A surface that mixes charged side chains with glycines and aromatic rings poses a double problem: a binder must replace the water around its polar groups while fitting closely against its nonpolar ones. Here that surface belongs to a bacterial peroxiredoxin, and the binder is a nanobody. All structures and binding changes are predicted, not measured.

Target: MMENNKKMLVFCGSDDPSKSFPPFMLGCGAQAMDMELTLFFTLSGLNIIRRGYAERIQLPGAPKTLPEFLQIAKENGARFIACSAAFPILGIKGDDFIEGVEYGGIAEFVSLAEEADVVLTFC

Starting nanobody: QVQLVESGGGLVQPGGRLRLSCAASGFTFSDYQMQWYRQSPGTERELVAAISSRGLYTDYGDSVKGRFTISRDNAKTTVYLEMNSLKPEDTATYYCSAVYRGRSYWGRGTQVTVSS

Folding the sequences together gives this model.
Amino acid sequence: MMENNKKMLVFCGSDDPSKSFPPFMLGCGAQAMDMELTLFFTLSGLNIIRRGYAERIQLPGAPKTLPEFLQIAKENGARFIACSAAFPILGIKGDDFIEGVEYGGIAEFVSLAEEADVVLTFC
Amino acid sequence: QVQLVESGGGLVQPGGRLRLSCAASGFTFSDYQMQWYRQSPGTERELVAAISSRGLYTDYGDSVKGRFTISRDNAKTTVYLEMNSLKPEDTATYYCSAVYRGRSYWGRGTQVTVSS
Repeated sequence: MMENNKKMLVFCGSDDPSKSFPPFMLGCGAQAMDMELTLFFTLSGLNIIRRGYAERIQLPGAPKTLPEFLQIAKENGARFIACSAAFPILGIKGDDFIEGVEYGGIAEFVSLAEEADVVLTFC
Repeated sequence: QVQLVESGGGLVQPGGRLRLSCAASGFTFSDYQMQWYRQSPGTERELVAAISSRGLYTDYGDSVKGRFTISRDNAKTTVYLEMNSLKPEDTATYYCSAVYRGRSYWGRGTQVTVSS
């Protein structure tokens, strides 16, 4: 088995559809290639993992909806990390997220990036 | 067979303190982020505190910041919530949760009642 070899870390800083869909298109693709996926959400990107919010983020012509992408990534073992430092800026409460979200900060992102084989940023 | 068992709840006066414990078994505790949530009747469940697998990151809900402290002992596979300066609005069932790679496990909860 070749699992746990390569790690992809994706910084998700925006809920703009052109910036919220590619993390999953590439991230789910990475999982299909047996990479470990971690998605780190901050700023308006936190909206992607809020309950009931992803349905409102639409990209015409996308092959899947954002909730479908979220479910696929989650089922394949992705880590979803919410950056709590951005909560006060956006008025987001920490209890508003989908099931299975971890909480983390800047130090966690930097530590993960040091160990990652691929780091992608969408802001 | 995953188990999370909370203990340490009870009745306490306003301004008092309690220490909650959550004993974990059936999984590799050191891989999991541990979280405390609470829920009062008629309200949504809310995050109280979270602690990363190594204990290096902690986070708190706004209403408990500065009053509550989360900690963990990986050797004892136990997470703790030290609750100080308790207020009537802290009255709730407190739940322990473990999260790893999108999977969540939950305890059955322990009741905390802050009343004179």

Numbering is sequential along each chain, not by an antibody scheme. Each variant is built on the current lead, initially the starting nanobody.

## Variant 1

Q33N+L56V+Y57F yields a binder predicted to grip less firmly than the current lead. In CDR2, Phe57 lacks tyrosine's hydroxyl and its hydrogen bonds to target Ser84 and Gly104, while position 56 stays out of steady contact. In CDR1, Asn33 still bonds to the backbone of target Tyr103 but stops packing against it. These effects cannot be separated.

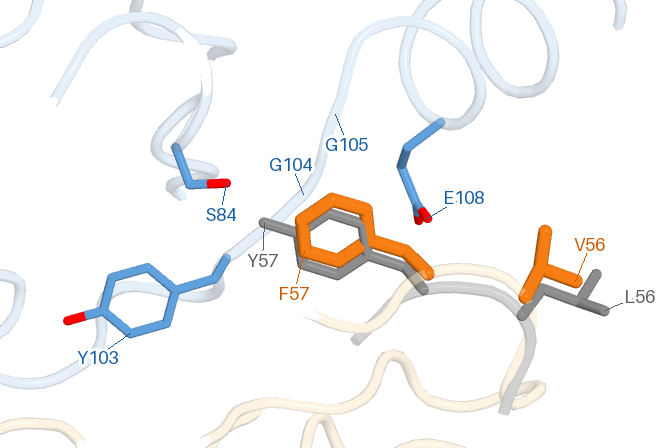
Y57F+L56V, with old side chains gray and new ones orange, near target Ser84, Tyr103 and Gly104 in blue. These views use one predicted model apiece and draw its polar contacts as dashes; the text follows the consensus of the predictions, so the two can differ.

## Variant 2

For S104T, the predicted binding verdict is unfavorable. CDR3 Ser104 hydrogen-bonds to target Glu99, whereas threonine only rests against it. The added methyl may turn the hydroxyl away in this setting.

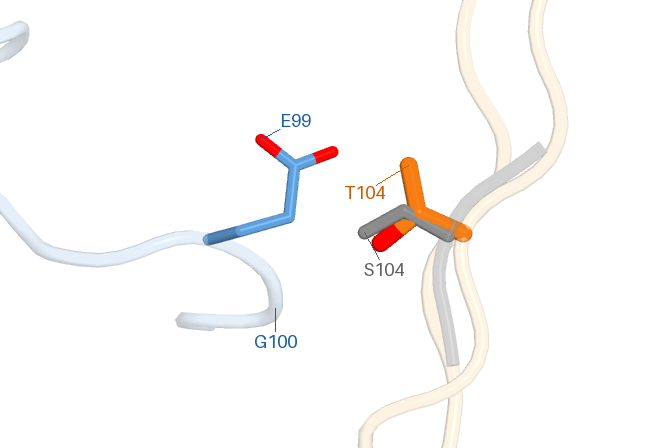
S104T beside target Glu99 and Gly100.

## Variant 3

One would expect Q33S+R54L+Y57A to bind more tightly, and it becomes the current lead. Arg54 in CDR2 has no steady partner, but Leu54 lies against Ala107 and Glu108 on a target helix, bonding to Glu108 through its backbone. Ala57 gives up tyrosine's hydrogen bonds, while binder Ser52 now meets target Gly104 and bonds to Glu108. Ser33 retains glutamine's contacts. Removing the ring may let CDR2 settle against the helix, though no substitution is tested alone.

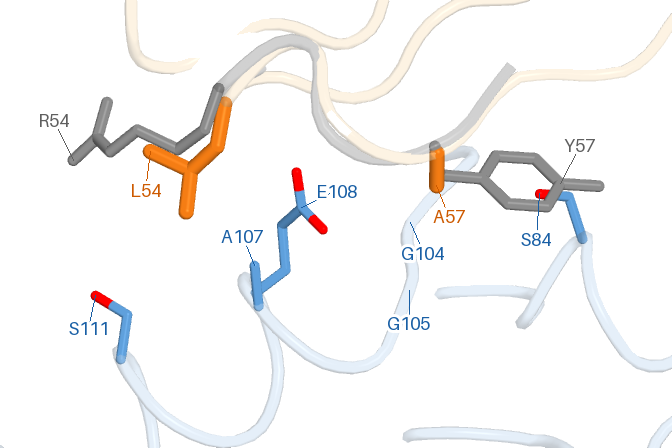
R54L+Y57A near target Gly104, Ala107 and Glu108, with the old binder laid onto the new pose.

## Variant 4

Predicted binding under S33G+V99L is severely impaired. Gly33 loses serine's packing and hydrogen bond with target Tyr103, and binder Gln35 also leaves that tyrosine. In CDR3, Leu99 keeps valine's contacts and adds target Val101. Glycine may loosen CDR1, or leucine may fit awkwardly.

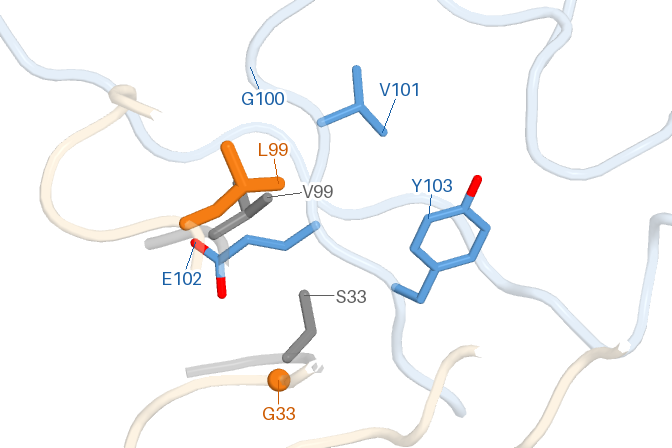
S33G+V99L along target Gly100 to Tyr103.

## Variant 5

D31F+S33K+R101F yields a binder expected to grip far less firmly. In the current lead, Asp31 grazes the target, Ser33 bonds to target Tyr103, and CDR3 Arg101 forms a salt bridge with target Glu36. Phenylalanine cannot form that bridge and lysine may crowd position 33, but no reliable pose emerges to confirm either idea.

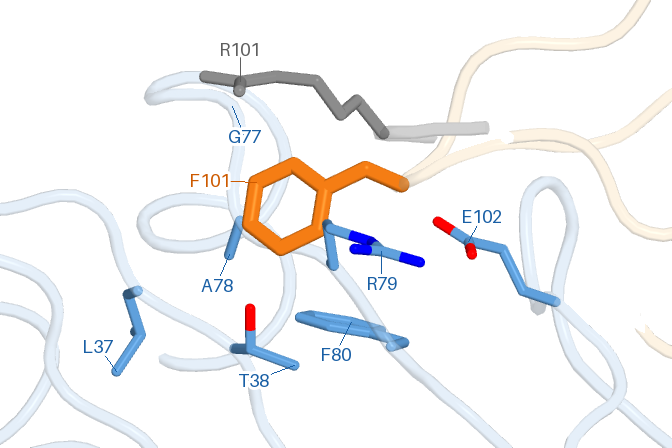
R101F laid onto the earlier pose, near target Gly77, Arg79 and Glu102.

## Variant 6

For L56I+V99I+R101K, the computed verdict is neutral, so the current lead stays. Ile56 only brushes target Ala107, Ile99 keeps valine's contacts, and Lys101 loses arginine's, including the salt bridge. New contacts from binder Asp31 and Tyr32 to target Arg79 may compensate, suggesting that the bridge is dispensable.

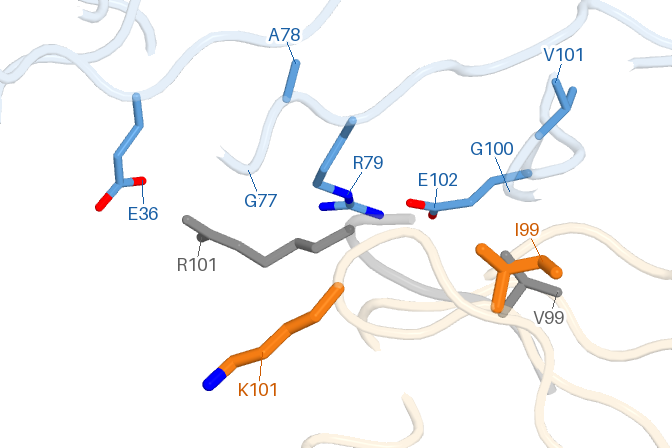
V99I+R101K near target Glu36, Arg79 and Glu102.

## Variant 7

One would expect T58L+V99R+Y100K to bind far more weakly. In the current lead, Thr58 in CDR2 bonds through its backbone to target Ser84, while Val99 and Tyr100 in CDR3 lie against target strands. The variant cannot be placed confidently. Arginine may be too long for valine's spot, and Lys100 may repel target Arg79.

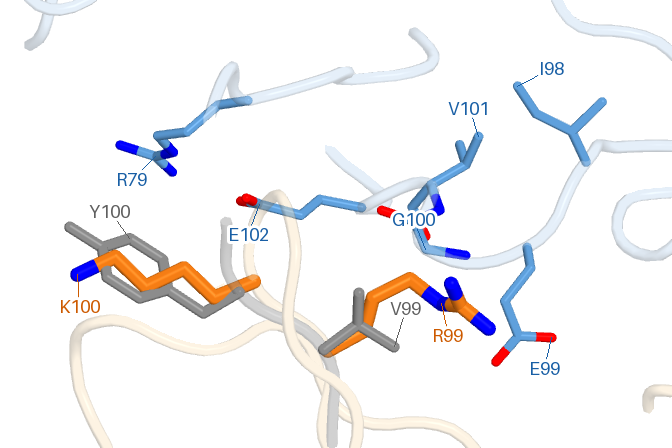
V99R+Y100K laid onto the earlier pose, near target Arg79, Gly100 and Glu102.

## Variant 8

Modelled binding under G102S+S104T is improved, and both substitutions carry forward. CDR3 Gly102 only skims the surface, whereas Ser102 meets target Lys74 and hydrogen-bonds to the Ala78 backbone. Thr104 now keeps the bond to target Glu99 that it loses in variant 2. Serine's added contacts are a plausible cause, but G102S is never tested alone.

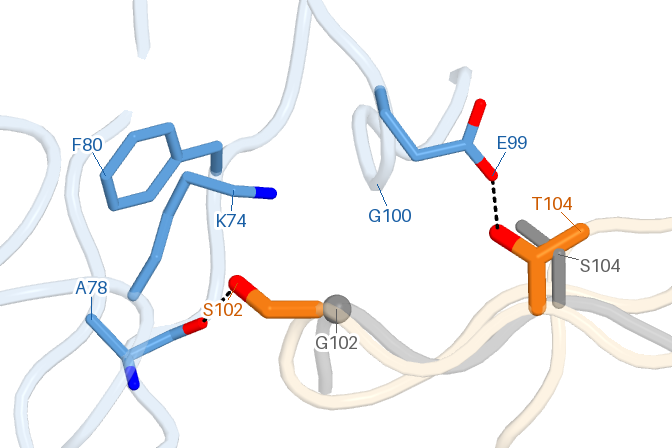
G102S+S104T near target Lys74, Ala78 and Glu99.

## Variant 9

V99F+S102F yields a far looser predicted grip, with no dependable pose. Both CDR3 positions lie close to the target, Val99 at its Gly100 and Ser102 at its Ala78. The rings probably lack room, and Phe102 has no hydroxyl to offer.

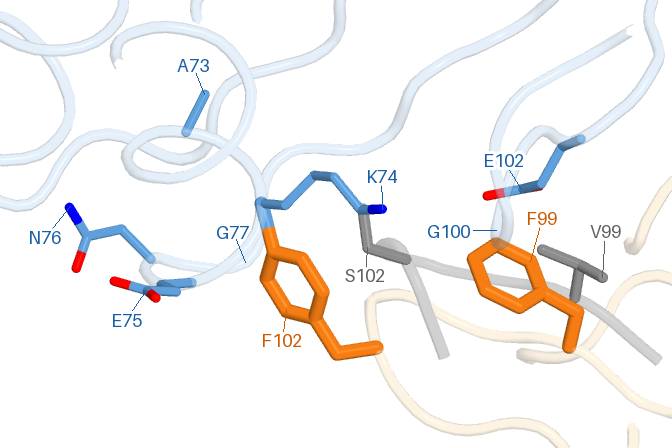
V99F+S102F near target Lys74, Gly100 and Glu102.

## Variant 10

For L54F+Y100N, the predicted verdict is strongly unfavorable. The variant replaces both the leucine against target Ala107 and Glu108 and the tyrosine against target Arg79. Its pose is uncertain, so a poor fit of Phe54 on the helix is only one possibility.

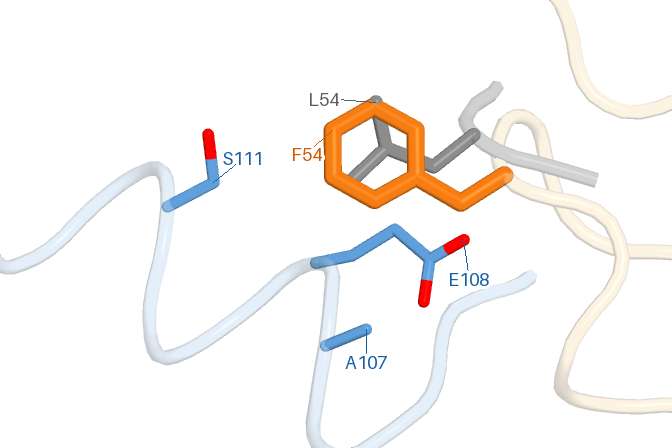
L54F beside target Ala107, Glu108 and Ser111.

## Variant 11

One would expect S52V to bind far more weakly. CDR2 Ser52 nestles against target Gly104 and hydrogen-bonds to Glu108. Valine removes the hydroxyl and adds branched bulk, either of which could explain why no convincing complex is found.

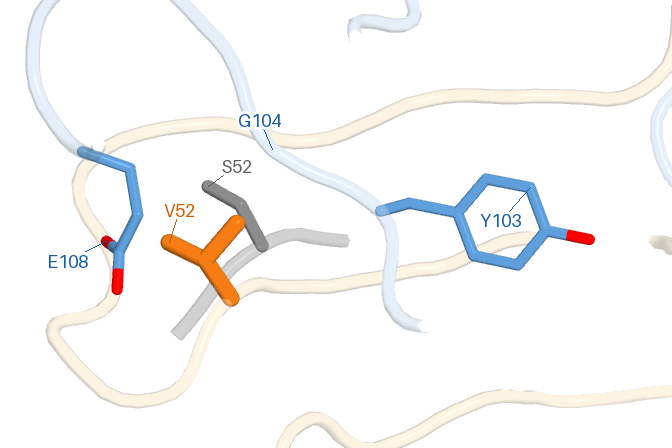
S52V beside target Tyr103, Gly104 and Glu108.

## Variant 12

Predicted binding under S52F is impaired. Phe52 loses the hydrogen bond to target Glu108 but reaches Ile81 and Glu102, while binder Ser33 and Ser53 also lose hydrogen bonds. The new packing may explain why the ring costs less than valine does, which size alone cannot.

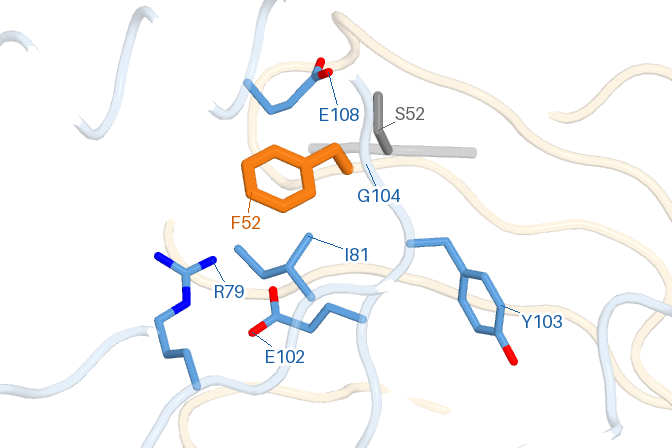
S52F among target Ile81, Glu102 and Glu108.

## Variant 13

S52M+Y100E+S102E yields a binder modelled to grip far less firmly. It removes the serines that bond to target Glu108 and Ala78, along with the ring against Arg79. Added negative charge may also suit this glutamate-rich site poorly, but there is no trustworthy pose to check.

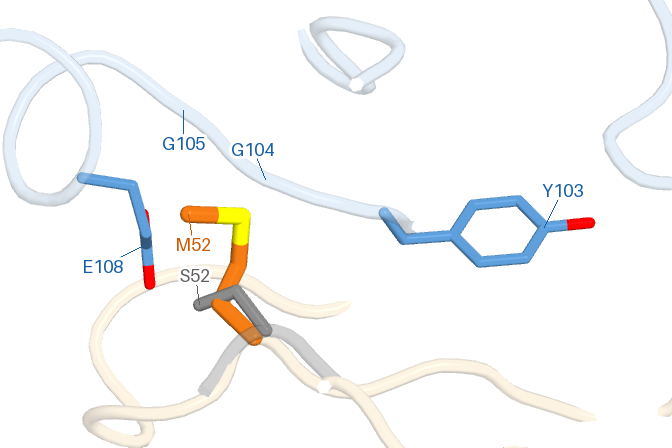
S52M laid onto the earlier pose, near target Gly104 and Glu108.

## Variant 14

For Q35M+L54I, the computed verdict is unfavorable. CDR1 Met35 still touches target Tyr103, and Ile54 keeps leucine's helix contacts. Binder Leu56 slips off target Ala107, but the contacts otherwise offer little explanation.

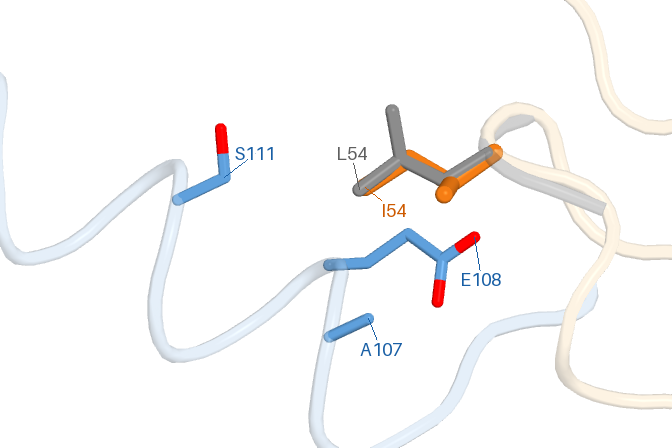
L54I beside target Ala107, Glu108 and Ser111.

## Variant 15

One would expect Q35D+R101G to bind far more weakly. The shorter, charged Asp35 scarcely reaches target Tyr103. Gly101 keeps a backbone bond to target Glu102 but loses arginine's contacts with Gly77 and Arg79. Several CDR2 contacts also vanish as others appear near target Lys93 and Gly94, suggesting that the binder shifts.

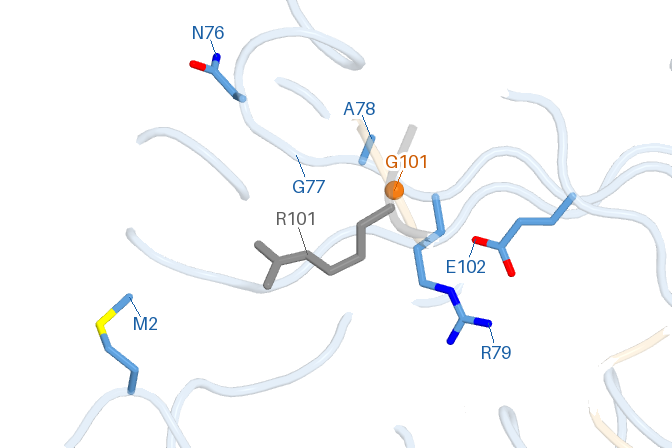
R101G near target Gly77, Arg79 and Glu102.

## Variant 16

Predicted binding under Y100L is improved, making this the current lead. Tyr100 leans on target Arg79, whereas Leu100 has no steady target contact. Binder Asp31 and Tyr32 engage Arg79 instead, and Val99 adds target Val101, although some packing is lost elsewhere. The benefit seems indirect: removing the ring may give CDR1 access to that arginine.

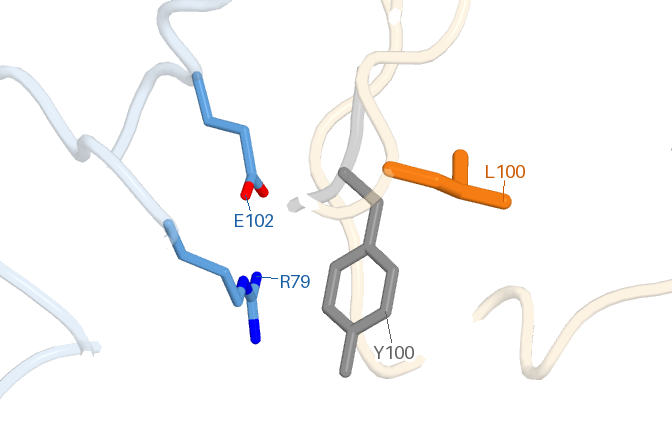
Y100L near target Arg79 and Glu102.

## Variant 17

V99E yields a far weaker predicted grip. The new glutamate touches the same target residues as valine, Gly100 to Glu102, so lost contacts do not explain the result. Partly burying a negative charge beside target Glu102 is a likely cost.

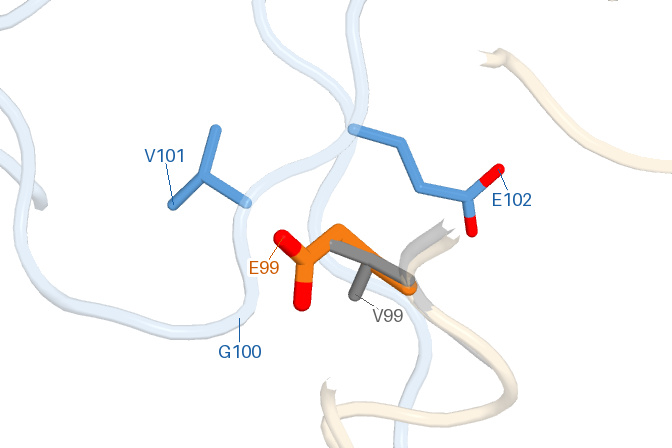
V99E against target Gly100, Val101 and Glu102.

## What the predictions favor

The best design is variant 16, which carries Q33S+R54L+Y57A+Y100L+G102S+S104T and is predicted to bind far better than the starting nanobody.

Final sequence: QVQLVESGGGLVQPGGRLRLSCAASGFTFSDYSMQWYRQSPGTERELVAAISSLGLATDYGDSVKGRFTISRDNAKTTVYLEMNSLKPEDTATYYCSAVLRSRTYWGRGTQVTVSS

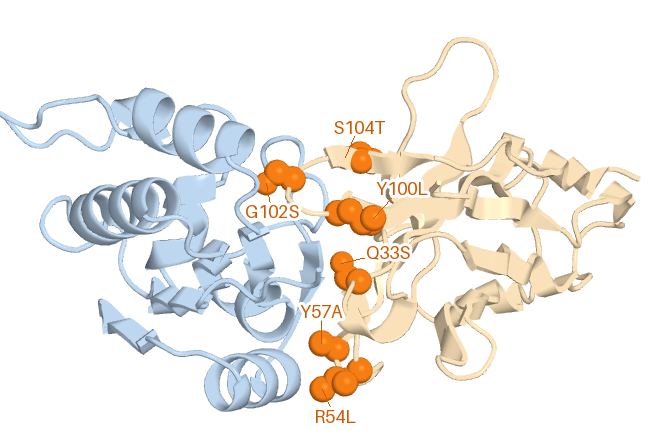
The final complex, with the target pale blue, the binder pale orange and side chains that differ from the start as orange spheres.

At the target helix bearing Ala107 and Glu108, the predictions favor a small hydrogen-bonding serine at binder position 52 and leucine at 54, accompanied by alanine at 57. Along target Gly100 to Tyr103, they favor the binder's neutral, polar Ser33 and Gln35 and a compact, beta-branched hydrophobe at 99. Elsewhere in CDR3, leucine is preferred to tyrosine at 100, and Ser102 and Thr104 together supply hydrogen bonds to target Ala78 and Glu99. Binder Arg101 pairs with target Glu36, though lysine is tolerated in one combination.

The clearest things to avoid are a negative charge at binder position 99 and hydrophobic replacements for Ser52. Combined substitutions also argue, less directly, against glycine at 33 or 101 and aromatic rings at 54, 99, 101 or 102.